# Editing a minibinder against an IS200-like transposase domain

The target is a transposase IS200-like domain-containing protein from Chloroflexota.

Target sequence: MNGRDISRPYKHRVISQSSIFERGALCLNDQTNFPKRKSPRLVGYDYAREGAYSITVCTHERINHFGQITNGIMYLNAIGMIVNTCWNEIPIHYPSVELDAFVIMPNHLHGILVFDDLVSVSAHSRSLGVIVSTFKAAVTRRIAKLTLTEPPTRLWQRNYYDHIIRNEADLNRIREYVMSNPERWQEDRFYGM

Starting binder: MKKTKKEILEEMLEDHIYLLKYQIKEFEEERENGELTPEIRESNIKNIIINIDAIKDLKEKLQ

Computed backbone of the complex, before any changes:
């Protein structure tokens, strides 16, 4: 979608806990303090043959399930932390997939998935559907395991958005968009209070 | 504690079975509430089929 700006600041606060299970309390964790997978090397990568994709997955009705942004910084709640964990497990479930830039916003996430196999773009499109389904499945079940209440009945918007990345300039533009997203939340097309 | 390949597949299978039950519950609620447009019905069926196919694949890998 829209690419805008550069990488996020390095210094961030950590709110020591986040739990949707605690009544009358919301504990938040700074997304920037979680380990992130390193981006794949750009050198020698054949975008026409290997496939890199930008993915956007949204909550139902843009409900802010994942946490909140304060002063341009995304603070994950318990559901947001589950989302973060499940996204980082994608390469464990699908070893041919590597993670690039990723951000969780209050009502959606953006991430870049990089396939390191030599299959067609149309085959990757089918695989994306399965990967997203597996990700949603893991999130949904872990919410149920960790809460005294059932997960929201309509957590996710039914479909997701994908964009094939065709060259290094496109990749860098989307990386910058993803990494700067929390700073530009109020300008975001998915913004909702 | 590192998970074995079998443990990973078993966890994925449990996740997909749980999601399938959740999808069916959501589908029935939408039908009862009069919220099933043709677009919503088609999307629900597509997502359920993807999930069922994943369950089949995982069960085969676990045999």
């Amino acid at each position: 979608m829209n690419g805008r700006d550069i990488s996020r600041p390095y210094k961030h606060r950590v709110i020591s806990q986040s739990s949707i299970f605690e009544r009358g309390a919301l504990c938040l964790n700074d997304q920037t303090n979680f380990p992130k997978r390193k981006s794949p090397r750009l050198v020698g990568y054949d975008y026409a043959r290997e496939g890199a994709y930008s993915i956007t997955v949204c909550t139902h009705e843009r409900i802010n399930h994942f946490g909140q942004i304060t002063n341009g910084i995304m603070y994950l709640n318990a559901i947001g932390m589950i989302v973060n964990t499940c996204w980082n497990e994608i390469p464990i479930h699908y070893p041919s997939v590597e993670l690039d830039a990723f951000v969780i916003m209050p009502n959606h996430l953006h991430g870049i998935l990089v396939f390191d196999d030599l299959v067609s773009v149309s085959a990757h499109s089918r695989s994306l559907g399965v990967i997203v389904s597996t990700f949603k499945a893991a999130v949904t079940r872990r919410i149920a395991k960790l809460t005294l209440t059932e997960p929201p009945t309509r957590l996710w918007q039914r479909n997701y958005y994908d964009h094939i990345i065709r060259n290094e300039a496109d990749l860098n533009r989307i990386r910058e968009y993803v990494m700067s997203n929390p700073e530009r939340w109020q300008e975001d097309r998915f913004y909702g209070m | 504690m590192k998970k074995t390949k079998k443990e990973i597949l078993e966890e994925m299978l449990e996740d997909h079975i749980y999601l399938l039950k959740y999808q069916i519950k959501e589908f029935e609620e939408e039908r009862e509430n009069g919220e099933l447009t043709p677009e919503i019905r088609e999307s629900n069926i597509k997502n359920i089929i993807i999930n069922i196919d994943a369950i089949k694949d995982l069960k085969e890998k676990l045999q």

All structures and binding effects described here were computed, and none were measured.

## Step 1: I8V

The first replacement shortened I8, in the binder's first helix, which rested against target I92. Predicted binding improved, making this the current lead. Valine kept the same hydrophobic contact with one carbon fewer, so the contacts don't explain the gain.

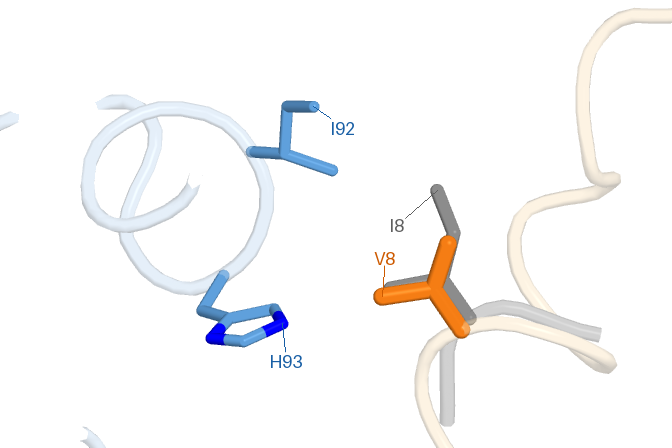
I8V beside target I92 and H93, with the old side chain in gray, the new one in orange and target residues in blue. The close-ups each come from a single predicted structure, whose polar contacts are dashed; the discussion ignores those that don't recur across predictions.

## Step 2: E26W, I40T and N51H

Binder E26 lay against target R154. In the second helix, I40 leaned on target R158, and N51 grazed target S133. Replacing all three was expected to help, and the trio was carried forward.

W26 spread across target H60, R154 and R158, T40 drew back from R158, and H51 hydrogen-bonded to S133. Binder E35 lost its salt bridge to target R154. A broad indole ring is a plausible partner for arginines, but no single replacement can take the credit.

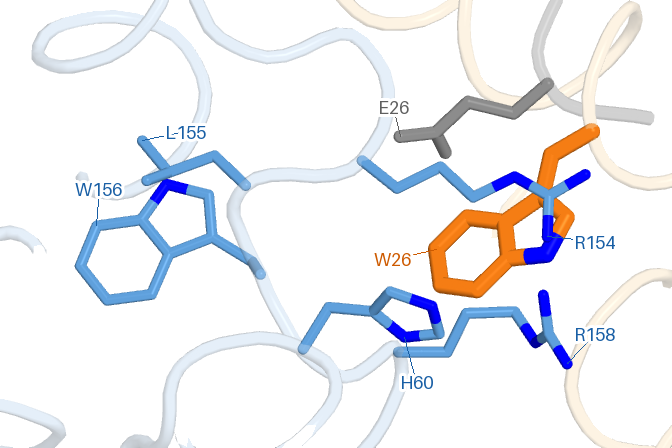
E26W with target H60, R154, W156 and R158.

## Step 3: Y18R

Binder Y18, in the first helix, sat against target T140, R141 and P151. With arginine there, the design was expected to be a much weaker binder, and tyrosine stayed. The variant could not be placed reliably on the target. Losing the ring and putting a positive charge beside R141 may both have cost it.

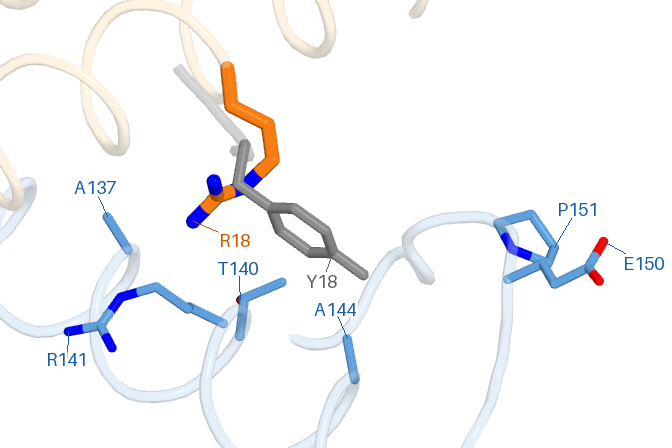
Y18R among target T140, R141, A144 and P151.

## Step 4: S43D

S43, in the binder's second helix, only brushed target R158 and N159. The aspartate variant was predicted to bind more tightly and became the current lead.

D43 settled against R158 and hydrogen-bonded to N159, so a short acid probably suits this basic, polar loop. Binder Y18, Y22 and W26 also shifted onto target P152, which may have contributed.

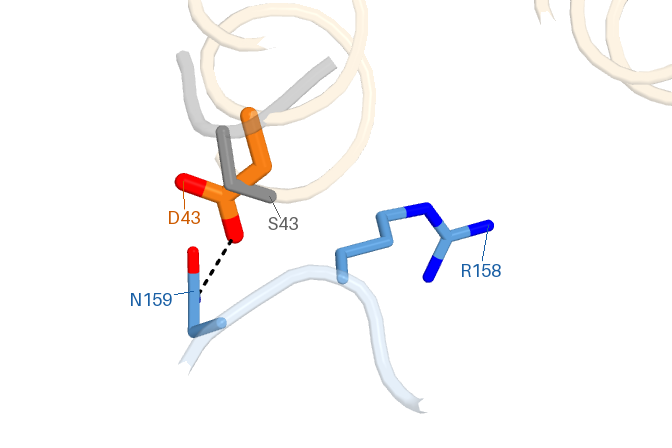
S43D next to target R158 and N159.

## Step 5: E11F, E30L and N47G

Binder E11 formed a salt bridge with target R142, E30 paired with target R154 and R158, and N47 hydrogen-bonded to the R158 backbone. Changing them together brought a large predicted loss, and none of the changes was kept. No dependable model of the complex emerged. The new residues could not supply those side-chain bonds, and glycine may have loosened the helix, but their effects cannot be separated.

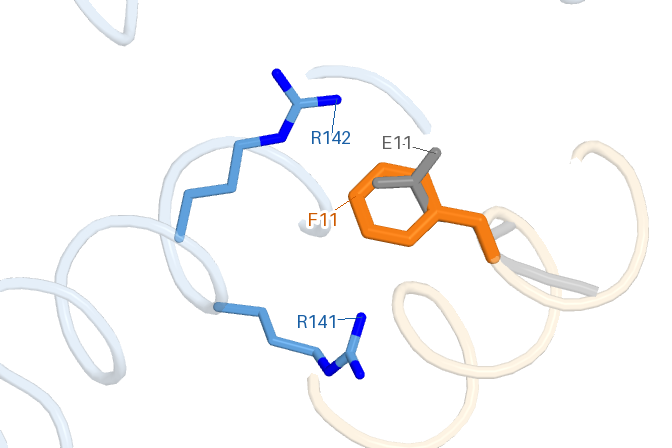
E11F, laid onto the earlier design's pose, near target R141 and R142.

## Step 6: E14L

In the binder's first helix, E14 lay along target R141 and formed a salt bridge with it. Leucine left predicted binding essentially unchanged, so the current lead stood. L14 still touched the arginine, and binder E11 picked up a salt bridge to it, perhaps covering for the missing acid.

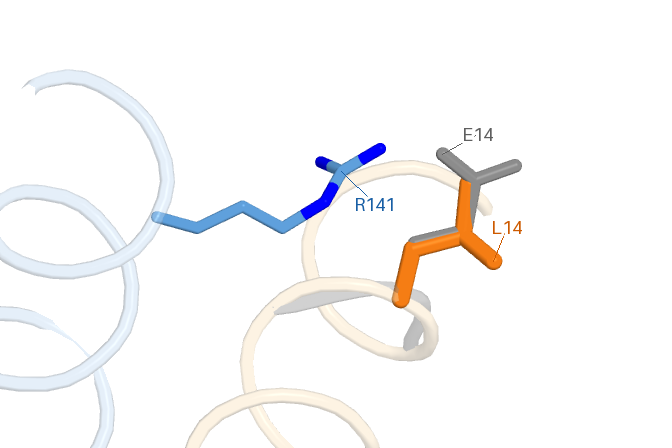
E14L beside target R141.

## Step 7: K21L

Binder K21, also in the first helix, made only glancing contact with target E150. Predicted binding fell sharply with leucine, and lysine was retained.

L21 found no lasting partner. Binder Y18 and W26 slipped off target P152, and E30 lost its salt bridge to target R154. Lysine's attraction to E150 may help position the helix, though its faint contact hardly explains so large an effect.

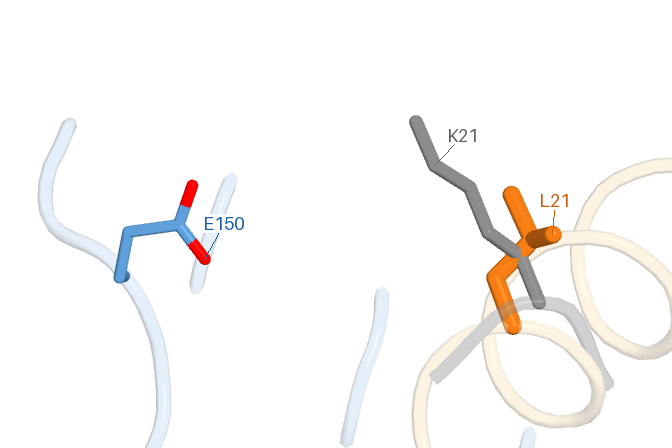
K21L near target E150.

## Step 8: W26D

By now, binder W26 covered target P152, T153 and R154. Aspartate was expected to hurt badly and was not adopted. Its binding position was too uncertain to read contacts from. Although an acid might seem suited to R154, the result suggests that this loop needs a broad surface to lie against.

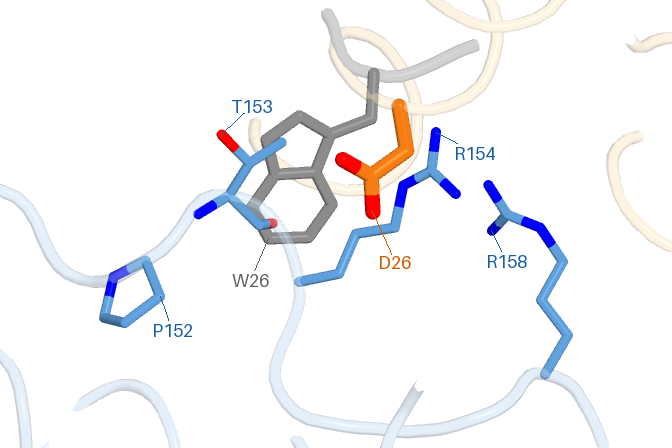
W26D with target P152, T153, R154 and R158.

## Step 9: Y22W

Binder Y22 nestled against target E150, P151 and P152 and hydrogen-bonded to E150. Tryptophan made no real difference to predicted binding, and Y22 remained. W22 touched the same residues without the hydrogen bond, suggesting that either ring can serve against the prolines.

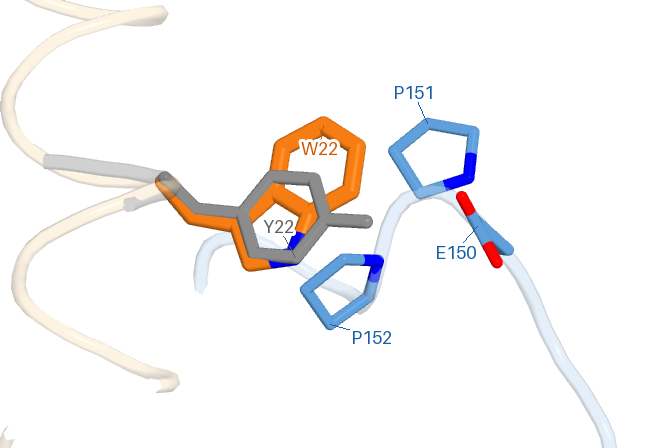
Y22W against target E150, P151 and P152.

## Step 10: N44Y

N44, in the binder's second helix, scarcely reached target R158. The tyrosine variant was predicted to bind about as well as the current lead, which stayed in place. Y44 lay against R158, and binder D43 gained a salt bridge to it. That arginine already had several partners and perhaps had little more to offer.

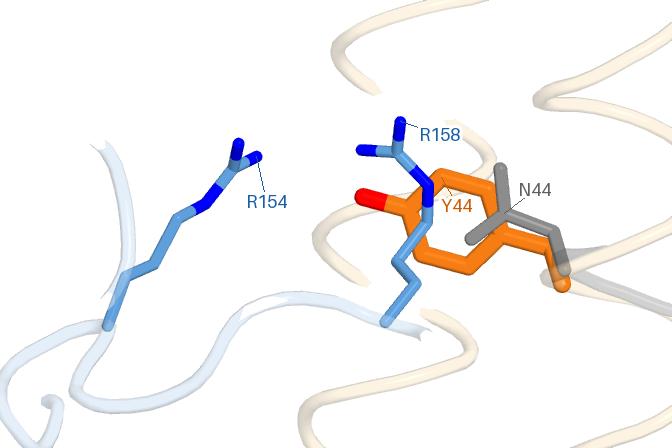
N44Y near target R154 and R158.

## Step 11: E14Y

Binder E14, still paired with target R141, was next changed to tyrosine. Predicted binding held level, and glutamate was kept. Y14 hardly met the arginine. Together with the leucine result, this suggests that the salt bridge was dispensable, possibly because binder D15 also paired with R141.

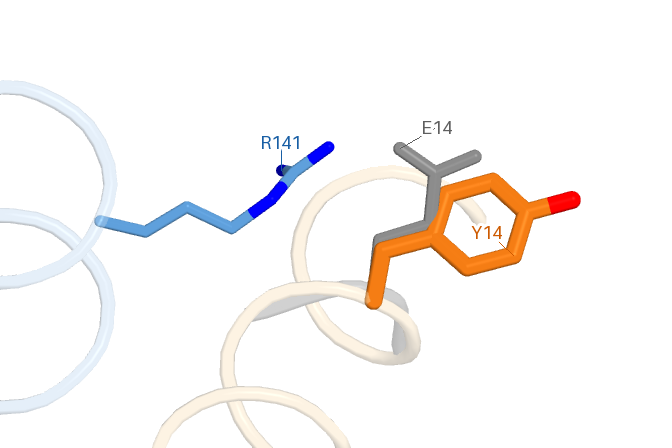
E14Y beside target R141.

## Step 12: N47Q

This replacement lengthened binder N47, which hydrogen-bonded to the backbone of target R158. It was expected neither to help nor to hurt, and was not carried forward. Q47 preserved the bond and, along with binder N44, pressed against R158, while binder T40 and D43 lost that contact. The exchange seems to have been even.

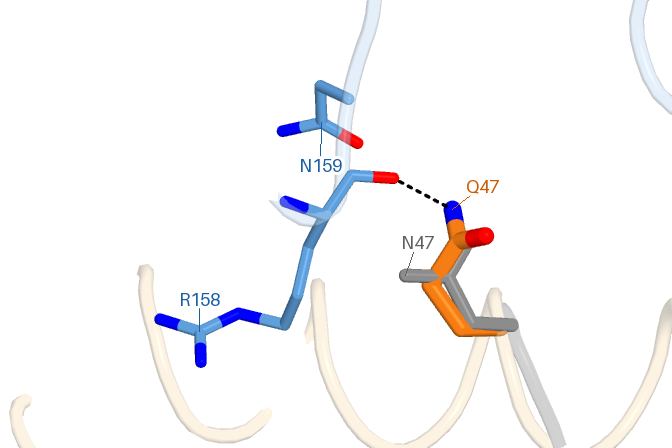
Target R158 and N159 around N47Q.

## Step 13: D43E

Binder D43 rested on target R158 and hydrogen-bonded to target N159. With the longer glutamate, the design was predicted to bind more weakly, so aspartate stayed.

E43 maintained both interactions, but binder Y18, Y22 and W26 all left target P152, undoing the shift seen with S43D. The extra length may have changed how the whole binder sat.

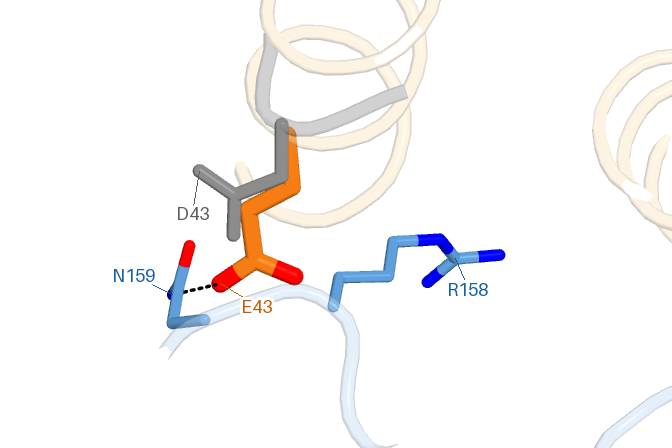
D43E next to target R158 and N159.

## Step 14: Y18L

In the current lead, binder Y18 spanned target R141, A144 and P152. Leucine reduced predicted binding and was set aside. L18 reached only R141, and binder W26 lost P152, although K21 gained a salt bridge to target E150. Leucine cost less than arginine had, but neither seems able to stand in for the ring.

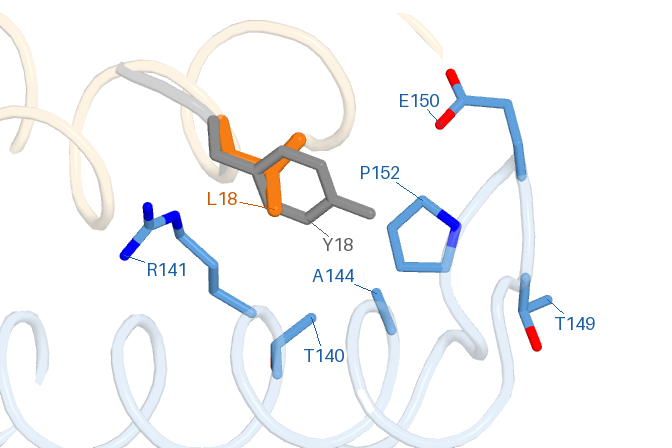
Y18L among target R141, A144, E150 and P152.

## Step 15: E30N

Binder E30, late in the first helix, formed salt bridges with target R154 and R158. The asparagine variant was expected to be a far weaker binder, and the current lead was kept. Its placement on the target was unreliable. A shorter, neutral side chain probably cannot hold these arginines, which also fits the loss in the step containing E30L.

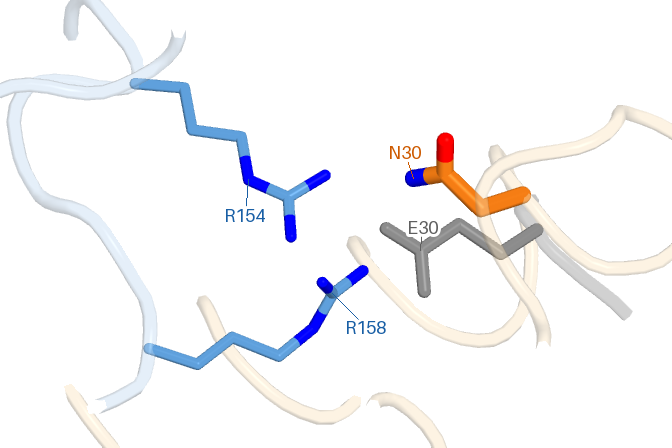
E30N, laid onto the earlier design's pose, with target R154 and R158.

## Step 16: V8M

Binder V8 touched target I92. With methionine, predicted binding was about the same, and valine remained. M8 extended to target H93 as well, while binder M12 lost target T134. This position appears to accept different hydrophobic residues, with no steady trend in size.

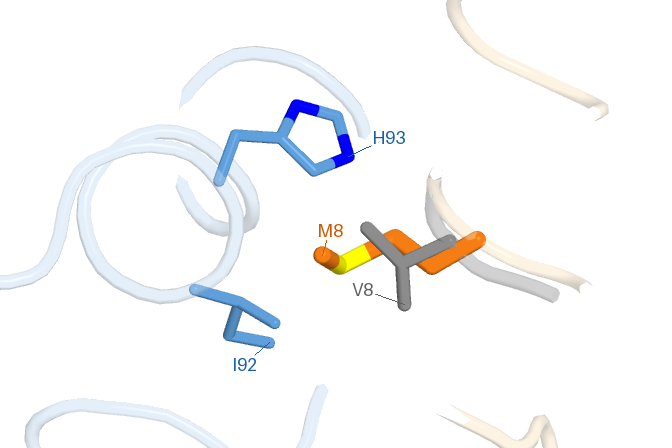
V8M beside target I92 and H93.

## Step 17: M12L, D15T and Y18Q

Binder M12 lay against target H93, Y94 and T134. D15 covered target A137 and A138 and paired with R141, while Y18 touched target R141, A144 and P152. The combined replacements gave a steep predicted loss and were dropped.

No trustworthy binding geometry resulted. Losing the Y18 ring fits the earlier losses there, but M12 and D15 were never changed alone, so their share is unknown.

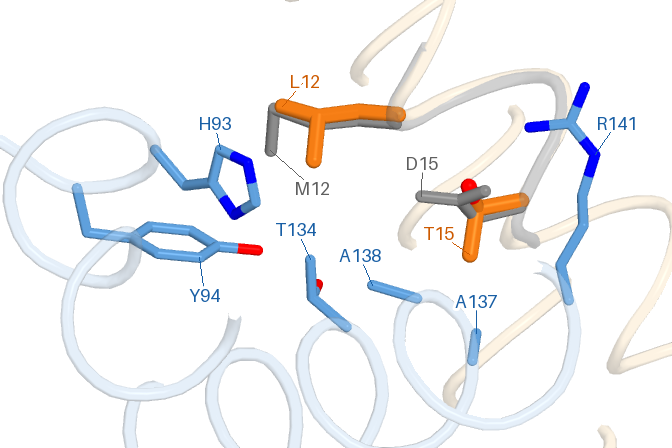
M12L and D15T, laid onto the earlier design's pose, with target H93, Y94, T134, A137, A138 and R141.

## The final design

The best design came from step 4 and carried I8V, E26W, I40T, S43D and N51H. It was predicted to bind far more tightly than the starting binder, with a confidently modelled interface.

Final binder: MKKTKKEVLEEMLEDHIYLLKYQIKWFEEERENGELTPETREDNIKNIIIHIDAIKDLKEKLQ

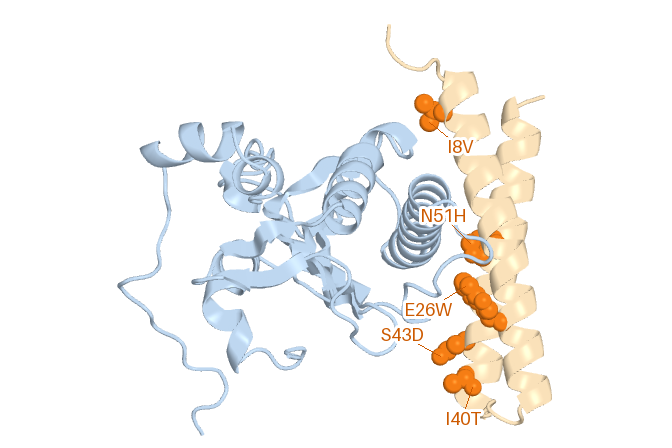
The final complex, with the target in pale blue, the binder in pale orange and side chains that differ from the start as orange spheres.

## What this target wants

The predictions favor aromatic rings along the binder's first helix, facing the target loop around P152: tyrosine at 18, tyrosine or tryptophan at 22, and tryptophan at 26. They also favor charges that complement the target, with lysine at 21 near E150, glutamate at 30 for R154 and R158, and the short aspartate at 43 beside R158 and N159.

Binder position 8 suited valine or methionine against target I92, position 47 accepted either amide, and positions 14 and 44 tolerated the replacements tried. Binder E11, M12, D15, H16, L19 and I50 contacted the target's helices in the model, but none was tested alone.

The predictions argue against giving up the rings at binder positions 18 and 26, removing the charges at 21 and 30, or lengthening the acid at 43.